Reading a designed interface on a histidine phosphatase family protein

Our target is a histidine phosphatase family protein from the Bacteroidota/Chlorobiota group, possibly one domain of a longer chain. Enzymes of this family carry a phosphate on a histidine during catalysis. The binder is a 75-residue minibinder.

Target sequence: MKTLYVVRHAKSAWDDLRLTDKERTLNERGRHDAPMMAKYVAKHHPHPHVLISSTATRAWSTAEEFIDAFDLSKNHVIRTDAIYEAPLTSLLGVVTTIDDEFDKAMLVGHNPGVTELIRYLSGDSFTHMPTCGVVLLTFSHATSWQEIGKGTGSIKAFLYPKMLV

Starting design: MSEEEEQLEFIRRLRDKYIEKLARLLRRAERRGYSEVYKDIIRSDKEEAEEYFDAVAEHYRENGSYELEDDEFDI

Computed backbone of the complex, before any changes:
């Protein structure tokens, strides 16, 4: 059985016009929501053994909170441009190439890609991933990440900041 | 330049930066044949952002102040 957490980065800032899009940071709400969500997931749900994040600052800043909450080794954290602004095909490429020694993984990315990925993998009519949202997907029949595809997973949990305030 | 003119220009630049990002993503998605789900999310976000920033500018003209609401859109 494989387990995938899909995370959309926390709320970002737009008010520093000097920054490129990739450099945009979390805003005050994102800096509140990211540690709150990370602590909640670490307390109530299974810990991933590997985390793969977009290289965008807002995604990495979100991922850092989860890395800390799970006490993940640096050797089990991957940063990749393949997730930044990625469509479904790129995200599937990232997920299907996760080392099979890991049964539980977390991916930190962006809309629209993460919403599209959740819909594709679960077959669910999932419509919108909020910022700092966390979807837990399980793949009961997969023994390899390469077996993951359309409709092979189920949404086990959908967590987001506003449900915890 | 007056403070009013500076603030309206700043709001306009924020709007333009966000809308330009969404427009770029949509053009790339069209060029590369990404899914309609992907493109529809961008179109919806772009429409919401345009309405939002127009409202922010109008609120500023009427009241001399504004706040950036933080929940309506982000990428």
């Amino acid at each position: 059985m494989k387990t995938l957490y899909v995370v959309r980065h926390a709320k970002s800032a737009w008010d520093d016009l000097r920054l490129t899009d990739k450099e945009r940071t979390l805003n005050e709400r994102g800096r509140h929501d990211a540690p709150m969500m990370a602590k909640y997931v670490a307390k109530h749900h299974p810990h991933p053994h590997v985390l793969i994040s977009s290289t965008a600052t807002r995604a990495w800043s979100t991922a850092e909170e989860f890395i800390d909450a799970f006490d993940l080794s640096k050797n089990h954290v991957i940063r990749t441009d393949a997730i930044y602004e990625a469509p479904l095909t790129s995200l599937l490429g990232v997920v299907t190439t996760i080392d099979d020694e890991f049964d539980k993984a977390m991916l930190v990315g962006h809309n629209p890609g993460v919403t599209e990925l959740i819909r594709y993998l679960s077959g669910d009519s999932f419509t919108h991933m909020p910022t700092c949202g966390v979807v837990l997907l399980t793949f009961s029949h997969a023994t390899s990440w390469q077996e993951i595809g359309k409709g092979t997973g189920s949404i086990k949990a959908f967590l987001y900041p506003k449900m915890l305030v | 330049m007056s403070e009013e003119e500076e603030q309206l220009e700043f709001i306009r630049r924020l709007r333009d930066k966000y809308i330009e990002k969404l427009a770029r993503l949509l053009r790339r998605a069209e060029r590369r044949g990404y899914s309609e789900v992907y493109k529809d999310i961008i179109r919806s976000d772009k429409e919401e952002a345009e309405e939002y920033f127009d409202a922010v500018a109008e609120h500023y003209r009427e009241n001399g102040s504004y706040e950036l609401e933080d929940d309506e859109f982000d990428i």

How does the starting design sit? Its first helix lies along the target loop from W14 to L19 and reaches D21 and E85: binder F10, R13 and L14 meet L17, while K21 pairs with D21 and E85. Its second helix places V37 beside E116 and R119, and Y38, I41 and I42 by P112. Its acidic tail runs past target K11, R24 and R29. All of this is modelled: the structures are computed, and the outcomes are predictions from scoring those computed interfaces, not measurements. Whether any design really binds is unknown. Each variant is built on the best design so far, and replaces it only by scoring above it.

Problem: Y18 sits on helix 1 and D70 in the tail. What happens with Y18N and D70E together?

Solution: The variant scores far below the starting design, which stays the best design so far. Y18 had rested against target W14, and D70 had bonded with K11 through its backbone and formed a salt bridge with R29. The variant's model is too uncertain to show what replaces these. Asparagine lacks tyrosine's aromatic ring, which may matter beside a tryptophan, but the two mutations can't be separated.

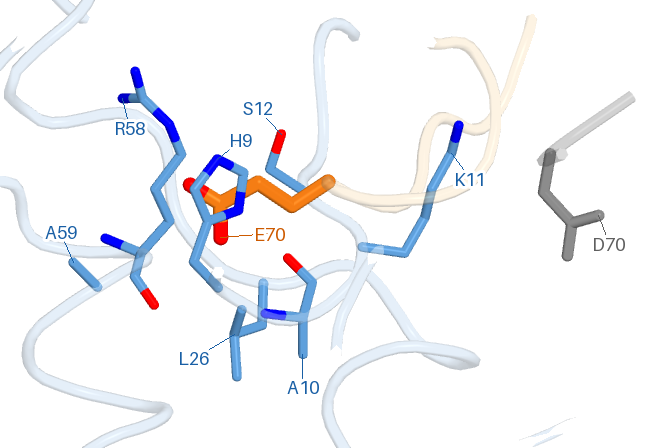
Close-up of D70E, with the variant laid onto the earlier design's pose: old side chain gray, new one orange, and target residues including H9, K11, S12 and R58 blue. Throughout, dashed lines are the polar contacts of just the one model drawn; only those that persist from model to model count as bonds in the text.

Problem: Now take V37Q on helix 2, with D71E and F73L in the tail. Does the trio help?

Solution: It is predicted to bind more weakly, so the starting design is kept. Q37 still touches E116 and R119 and adds a hydrogen bond to R119; E71 keeps the salt bridge with R29 and also reaches K162; L73 keeps its backbone hydrogen bond to K11. The losses lie elsewhere: K21 drops its salt bridge with E85, and D74 leaves K11 and T131. Perhaps the new polar contacts don't make up for these, though the contacts alone don't settle it.

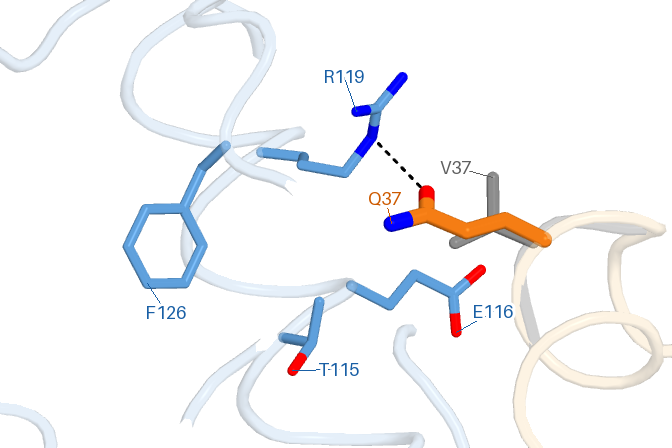
Close-up of V37Q, with target residues T115, E116, R119 and F126.

Problem: K17 is on helix 1, facing the target's loop. What if its charge goes, as K17L?

Solution: The variant scores level with the best design so far, which stays in place. K17 had made hydrogen bonds to the backbone of D16 and L19; L17 of the binder instead lies against the target's W14 and L17. Meanwhile F10 loses its contacts with D15 and L17. A plausible reading is an even trade of polar contacts for nonpolar ones.

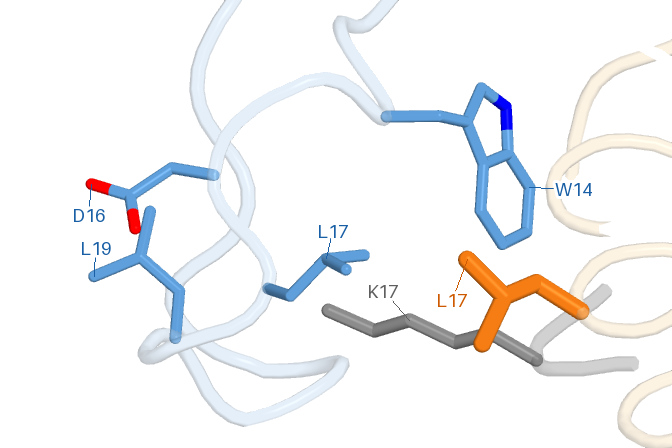
Close-up of K17L, with target residues W14, D16, L17 and L19.

Problem: Consider F10L and K21Q on helix 1, plus F73Y in the tail. Can the interface absorb all three?

Solution: It seems to, since this variant is expected to be about as strong a binder as the starting design, which remains the reference. L10 keeps L17 but loses D15. Y73 keeps the backbone hydrogen bond to K11. Q21 still touches D21 but gives up the salt bridges with D21 and E85. Being neutral, glutamine also removes a positive charge near R24 and R58, which may soften that loss.

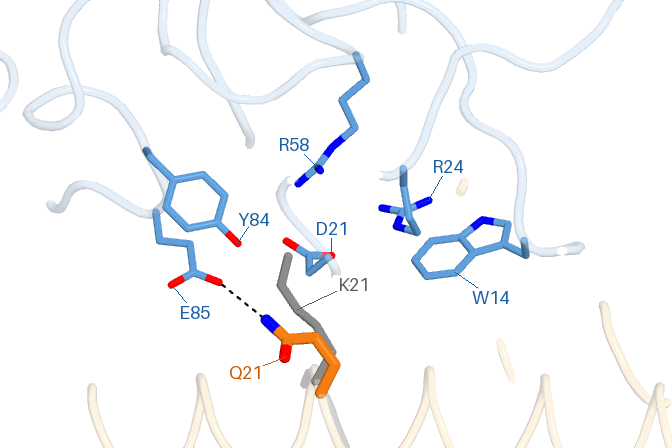
Close-up of K21Q, with target residues W14, D21, R24, R58, Y84 and E85.

Problem: I41 and I42 are neighbors on helix 2, near P112. How do I41M and I42H fare together?

Solution: Far worse: the pair is predicted to bind much more weakly, and the starting design stands. Both isoleucines had touched P112, and I41 also T115. The variant's modelled pose can't be trusted, so its contacts can't be read. Histidine is more polar than isoleucine and may suit a proline less well, but the pair doesn't show which mutation matters.

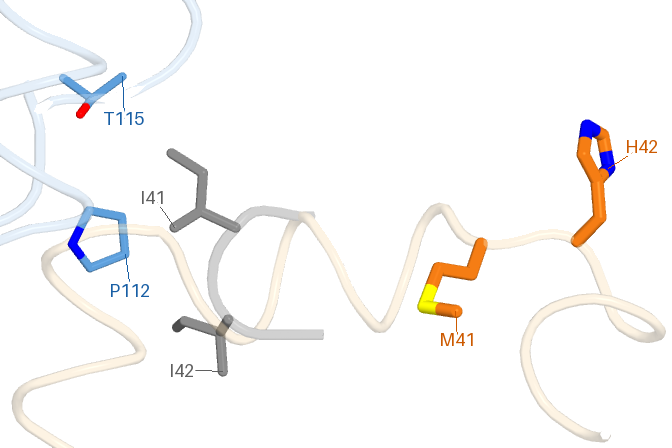
Close-up of I41M and I42H, laid onto the earlier design's pose, with target residues P112 and T115.

Problem: F73L came earlier in company. What does it do alone?

Solution: It scores about the same as the starting design, which is still the best design so far. L73 keeps the backbone hydrogen bond to K11. Around it, D74 gains a salt bridge with R8 but loses contacts with K11 and S12, and K21 loses its salt bridge with E85. Since the bond to K11 comes from the backbone, the side chain may count for little in this pose. The earlier trio's drop therefore probably needs V37Q, D71E or the combination.

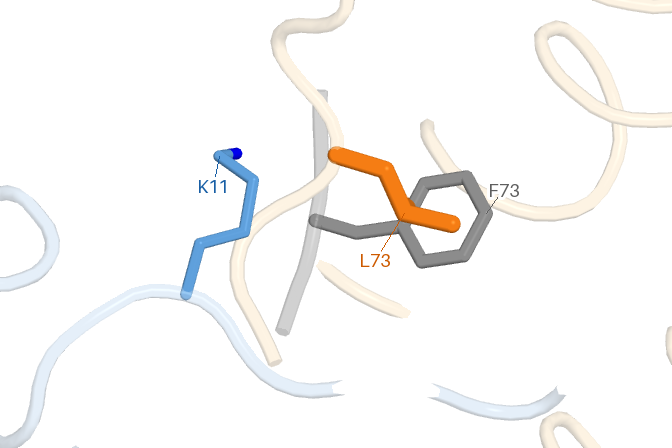
Close-up of F73L in the starting design, with target residue K11.

Problem: Next come two phenylalanines, V37F on helix 2 and I75F at the chain's end. What do they bring?

Solution: This variant scores above the starting design and becomes the best design so far. F37 keeps E116 and R119 and adds T115. F75 gives up a backbone hydrogen bond to H9, keeps those to R24 and R58, and settles against N111 and P112. K21 loses its salt bridge with E85. The larger aromatic side chains probably offer more contact surface, though the two mutations share the credit.

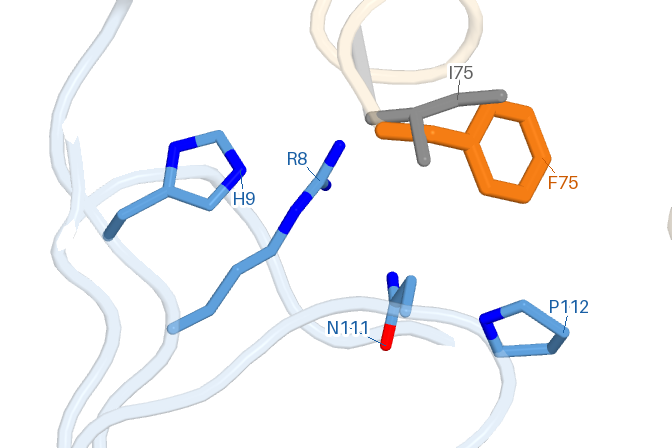
Close-up of I75F, with target residues R8, H9, N111 and P112.

Problem: On this new design, try I42K on helix 2, with E69N and F75I in the tail. What follows?

Solution: The variant is expected to be a far weaker binder and is set aside. I42 had touched P112, E69 had held R29 by a salt bridge and a backbone hydrogen bond, and F75 had met N111 and P112. No dependable pose shows what takes their place. One likely cost is that neutral asparagine can't form a salt bridge with R29, but the three mutations can't be told apart.

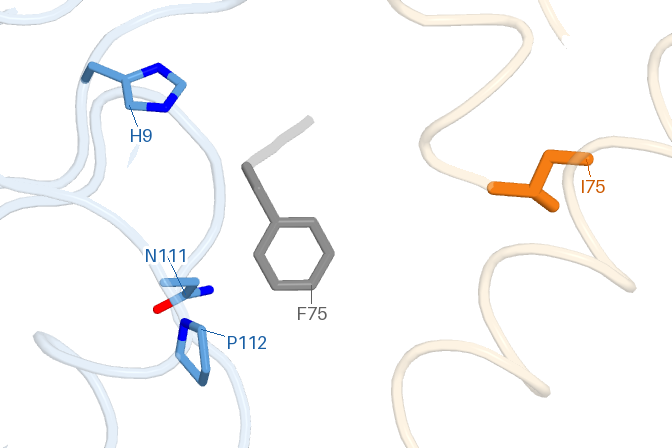
Close-up of F75I, laid onto the earlier design's pose, with target residues H9, N111 and P112.

Problem: What if side chains are trimmed with L14A on helix 1 and L68A in the tail, alongside I42H on helix 2?

Solution: The score falls far below the best design so far, which is kept. L14 and L68 had both touched W14, L68 had also bonded to K11 through its backbone, and I42 had touched P112. The new pose is too doubtful to interpret. Alanine has much less nonpolar surface to offer a tryptophan, a possible reason, though I42H may share the blame.

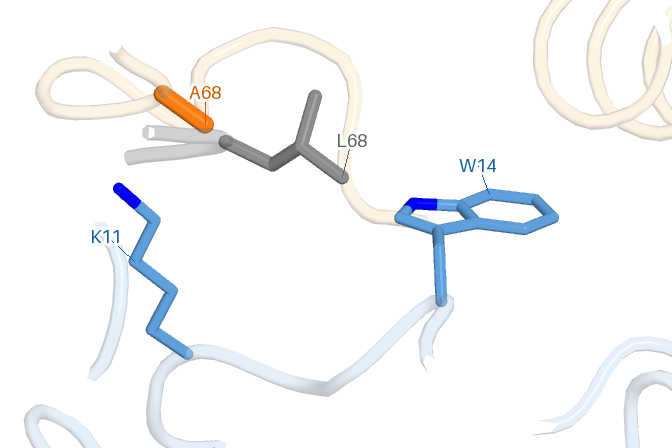
Close-up of L68A, with target residues K11 and W14.

Problem: Back to position 17, keeping the charge this time: K17R. Does a bigger side chain gain anything?

Solution: Nothing clear; it ranks level, and the best design so far is unchanged. R17 makes hydrogen bonds to the backbone of W14, D16 and L19 and touches W14, L17 and R24. Yet L14 loses W14, and the backbone hydrogen bonds from L68 to K11 and from D71 to R8 disappear. R17 also brings positive charge close to R24, which may offset its new contacts.

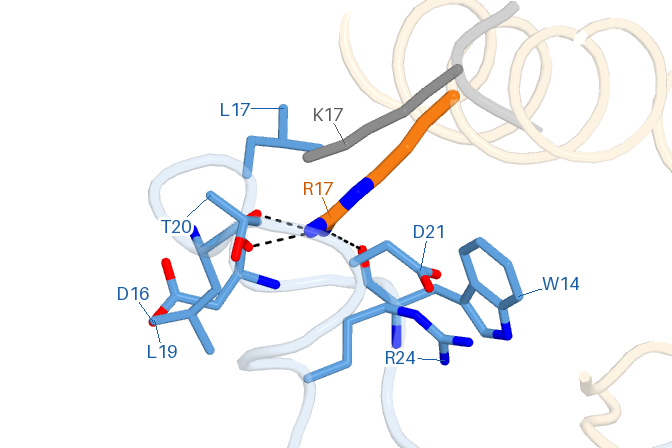
Close-up of K17R, with target residues W14, D16, L17, L19, T20, D21 and R24.

Problem: Two tyrosines now change, Y18F on helix 1 and Y38A on helix 2. How much do they matter?

Solution: A great deal as a pair: the variant is predicted to bind far more weakly, and the best design so far remains. F18 still touches W14. A38 keeps P112 but loses P87 and the hydrogen bond to the backbone of E85. Y34 picks up that bond to E85, yet the score doesn't recover. Alanine's loss of both ring and hydroxyl is the more visible change, so it may weigh more.

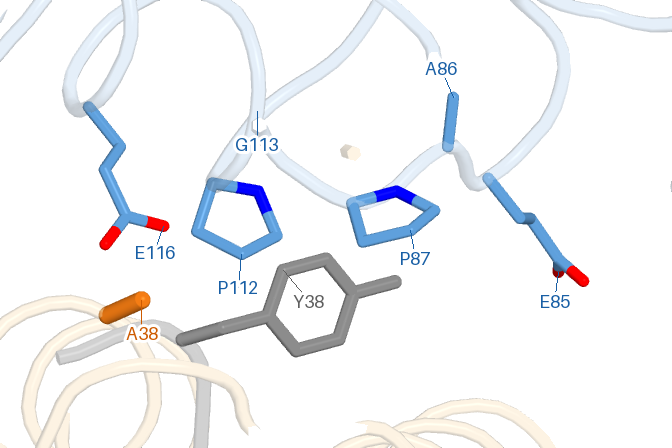
Close-up of Y38A, with target residues E85, A86, P87, P112, G113 and E116.

Problem: Y34F lies in the loop between the helices, I42M on helix 2 and D70N in the tail. Are these gentle swaps tolerated?

Solution: Not as a set; the variant scores far below the best design so far, which carries on. Y34 had touched P87, I42 had touched P112, and D70 had bonded to K11 through its backbone. The variant's pose is unreliable, so the old contacts offer only hints. D70N removes a negative charge near a lysine, which could hurt, but the drop can't be assigned.

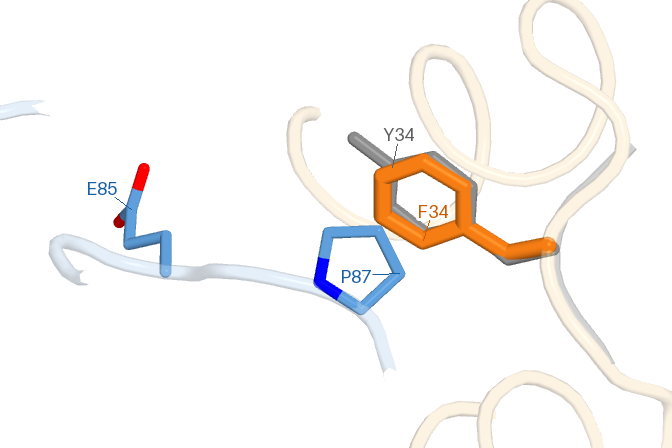
Close-up of Y34F, with target residues E85 and P87.

Problem: I41S puts a small polar residue on helix 2, alone. What does that do beside P112?

Solution: It is predicted to bind more tightly, and becomes the best design so far. S41 still touches P112. The whole pose shifts: Y18 gains a hydrogen bond to the backbone of W14 and a contact with R24, and L14 reaches D15, while L68, D70 and D71 lose backbone hydrogen bonds. Serine's smaller size may allow the shift, but the contacts don't fully explain the gain.

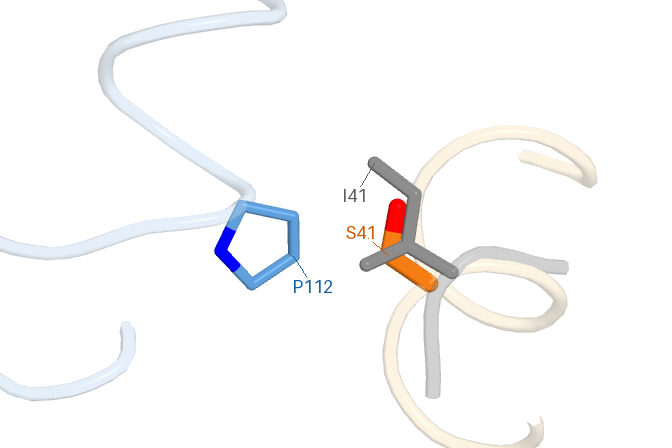
Close-up of I41S, with target residue P112.

Problem: F73L returns, on a design that has since changed. Is the answer the same?

Solution: No, it now scores below the best design so far, which is retained. L73 has no steady contact with the target, where F73 had a backbone hydrogen bond to K11. Contacts with W14 also thin out, as L14, Y52 and V56 lose theirs. D71 gains a salt bridge with R29, but that isn't enough. Leucine lacks the aromatic ring, which may matter more in this shifted pose.

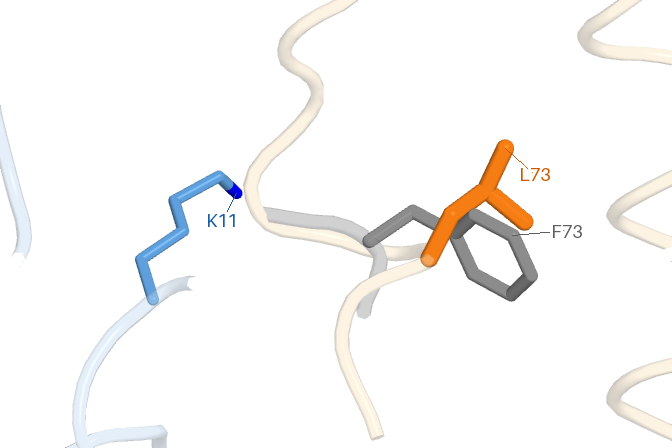
Close-up of F73L in the later design, with target residue K11.

Problem: Take F53L on helix 2 with E72D in the tail. Can shorter or plainer side chains do the same work?

Solution: Together they are expected to make a weaker binder, and the best design so far holds its place. F53 had touched W14; L53 touches nothing steadily. E72 had salt bridges with R29 and K162; D72 only grazes K11. The pose shifts, and D74 gains a salt bridge with R24. Aspartate has the same charge as glutamate but is shorter, so it may fall short of its partners.

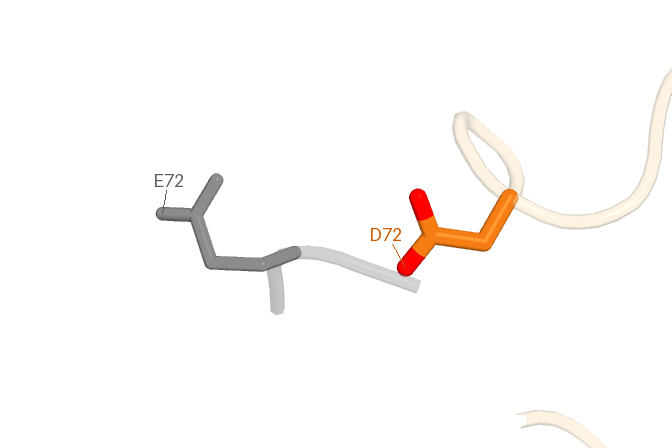
Close-up of E72D, with the old binder laid onto the new pose and no target residue close enough to be drawn.

Problem: Now Y18N and K21H on helix 1, with F53L on helix 2. What becomes of W14 and the acidic pair?

Solution: The variant scores below the best design so far and isn't carried forward. N18 still touches W14 but loses the hydrogen bond to its backbone and the contact with R24. H21 makes hydrogen bonds to D21 and E85 in place of salt bridges. L53 loses W14, and so do Y52, V56 and Y66. The thinner aromatic grouping around W14 is a likely reason, shared among the mutations.

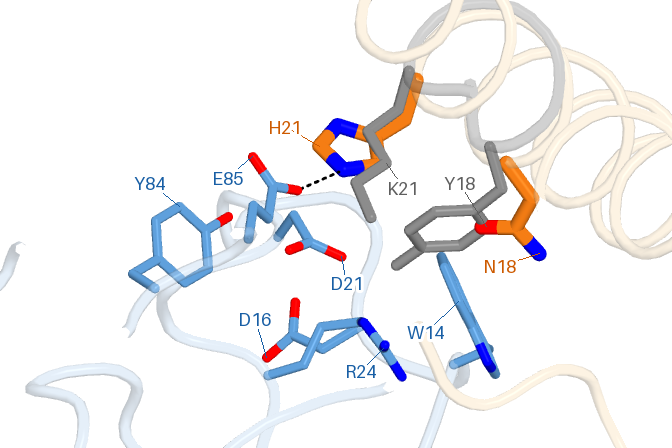
Close-up of K21H and Y18N, with target residues W14, D16, D21, R24, Y84 and E85.

Problem: L25 lies on helix 1 beside E85. Would a polar partner, L25S, suit that glutamate better?

Solution: The prediction says no: binding is expected to be weaker, and the best design so far stays. S25 does make a hydrogen bond to E85 in place of leucine's contact. D71 and D74 even gain salt bridges with R29 and R8. But L14 and Y52 lose W14. Serine is smaller than leucine, and one hydrogen bond may not replace the lost bulk.

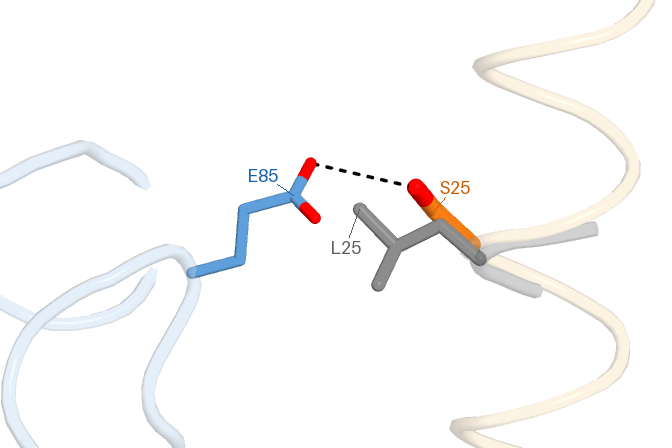
Close-up of L25S, with target residue E85.

Problem: Three mutations arrive at once: F10M on helix 1, with Y66F and F75Q in the tail. What is their joint effect?

Solution: The variant scores above its predecessor and takes over as the best design so far. M10 touches D15 as well as L17. F66 moves from W14 to D15. Q75 leaves W14 and R24 but bonds with R8 and N111, by backbone and side chain. E67 gains N27 and E28, while Y18 loses its hydrogen bond to W14. Glutamine's polar side chain probably suits N111, but no single mutation earns the credit.

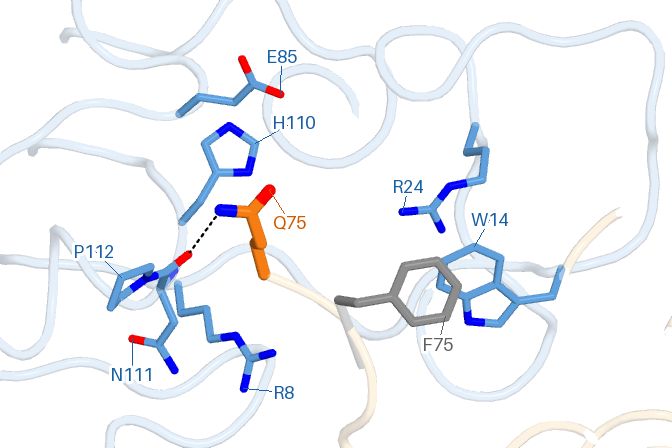
Close-up of F75Q, with target residues R8, W14, R24, E85, H110, N111 and P112.

Problem: M10K on helix 1 brings a charge, and F73H a polar ring in the tail. Do they fit?

Solution: They score far below the best design so far, which is kept. K10 only brushes D15 and loses L17. H73 has slight contact with W14 and loses F73's backbone hydrogen bonds to K11 and W14. The pose shifts, and K21 loses its salt bridge with E85. Charged lysine is probably a poor match for L17, although F73H may contribute as much.

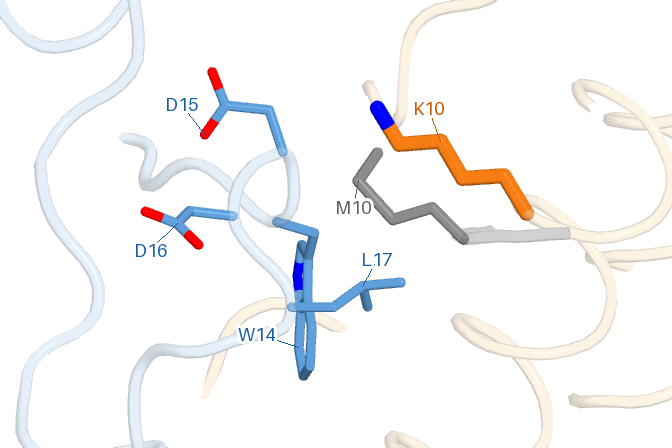
Close-up of M10K, with target residues W14, D15, D16 and L17.

The overall best is therefore the variant with F10M, Y66F and F75Q, built on V37F and I41S. It is predicted to bind far more tightly than the starting design.

Final design: MSEEEEQLEMIRRLRDKYIEKLARLLRRAERRGYSEFYKDSIRSDKEEAEEYFDAVAEHYRENGSFELEDDEFDQ

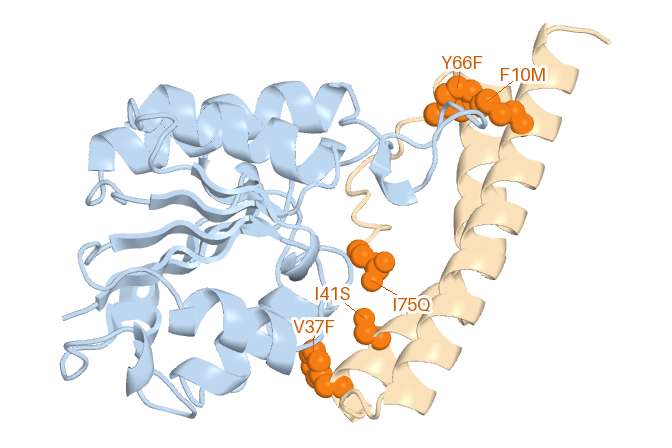
The whole final complex, with the target pale blue, the binder pale orange, and side chains that differ from the start as orange spheres.

What does this target want from a binder? The predictions favor nonpolar and aromatic side chains around W14 and L17: methionine at 10, leucine at 14, tyrosine at 18 and 52, and phenylalanine at 53 and 73. Lysine at 10 appears only in a strongly losing pair. Leucine at 73 is neutral in the starting design but costly later, so that lesson depends on the pose. Position 17 is forgiving, with lysine, leucine and arginine about equal.

By D21 and E85, lysine at 21 supplies fitting charge, though glutamine is tolerated in one combination. Leucine at 25 is favored over serine on direct evidence. Near P112, tyrosine at 38 and isoleucine at 42 look worth keeping, since every variant that changes them falls far behind, always with other mutations present. Serine at 41 is a clear predicted gain, and phenylalanine at 37 belongs to a winning pair.

In the tail, acidic residues face K11, R24, R29 and K162, so it seems wise to keep both their charge and their length, especially glutamate at 72. At 75, glutamine fits beside N111 in the best design, though its own share is untested. Above all, the predictions warn against stripping aromatic residues from around W14, or placing charge where the binder meets L17 or P112.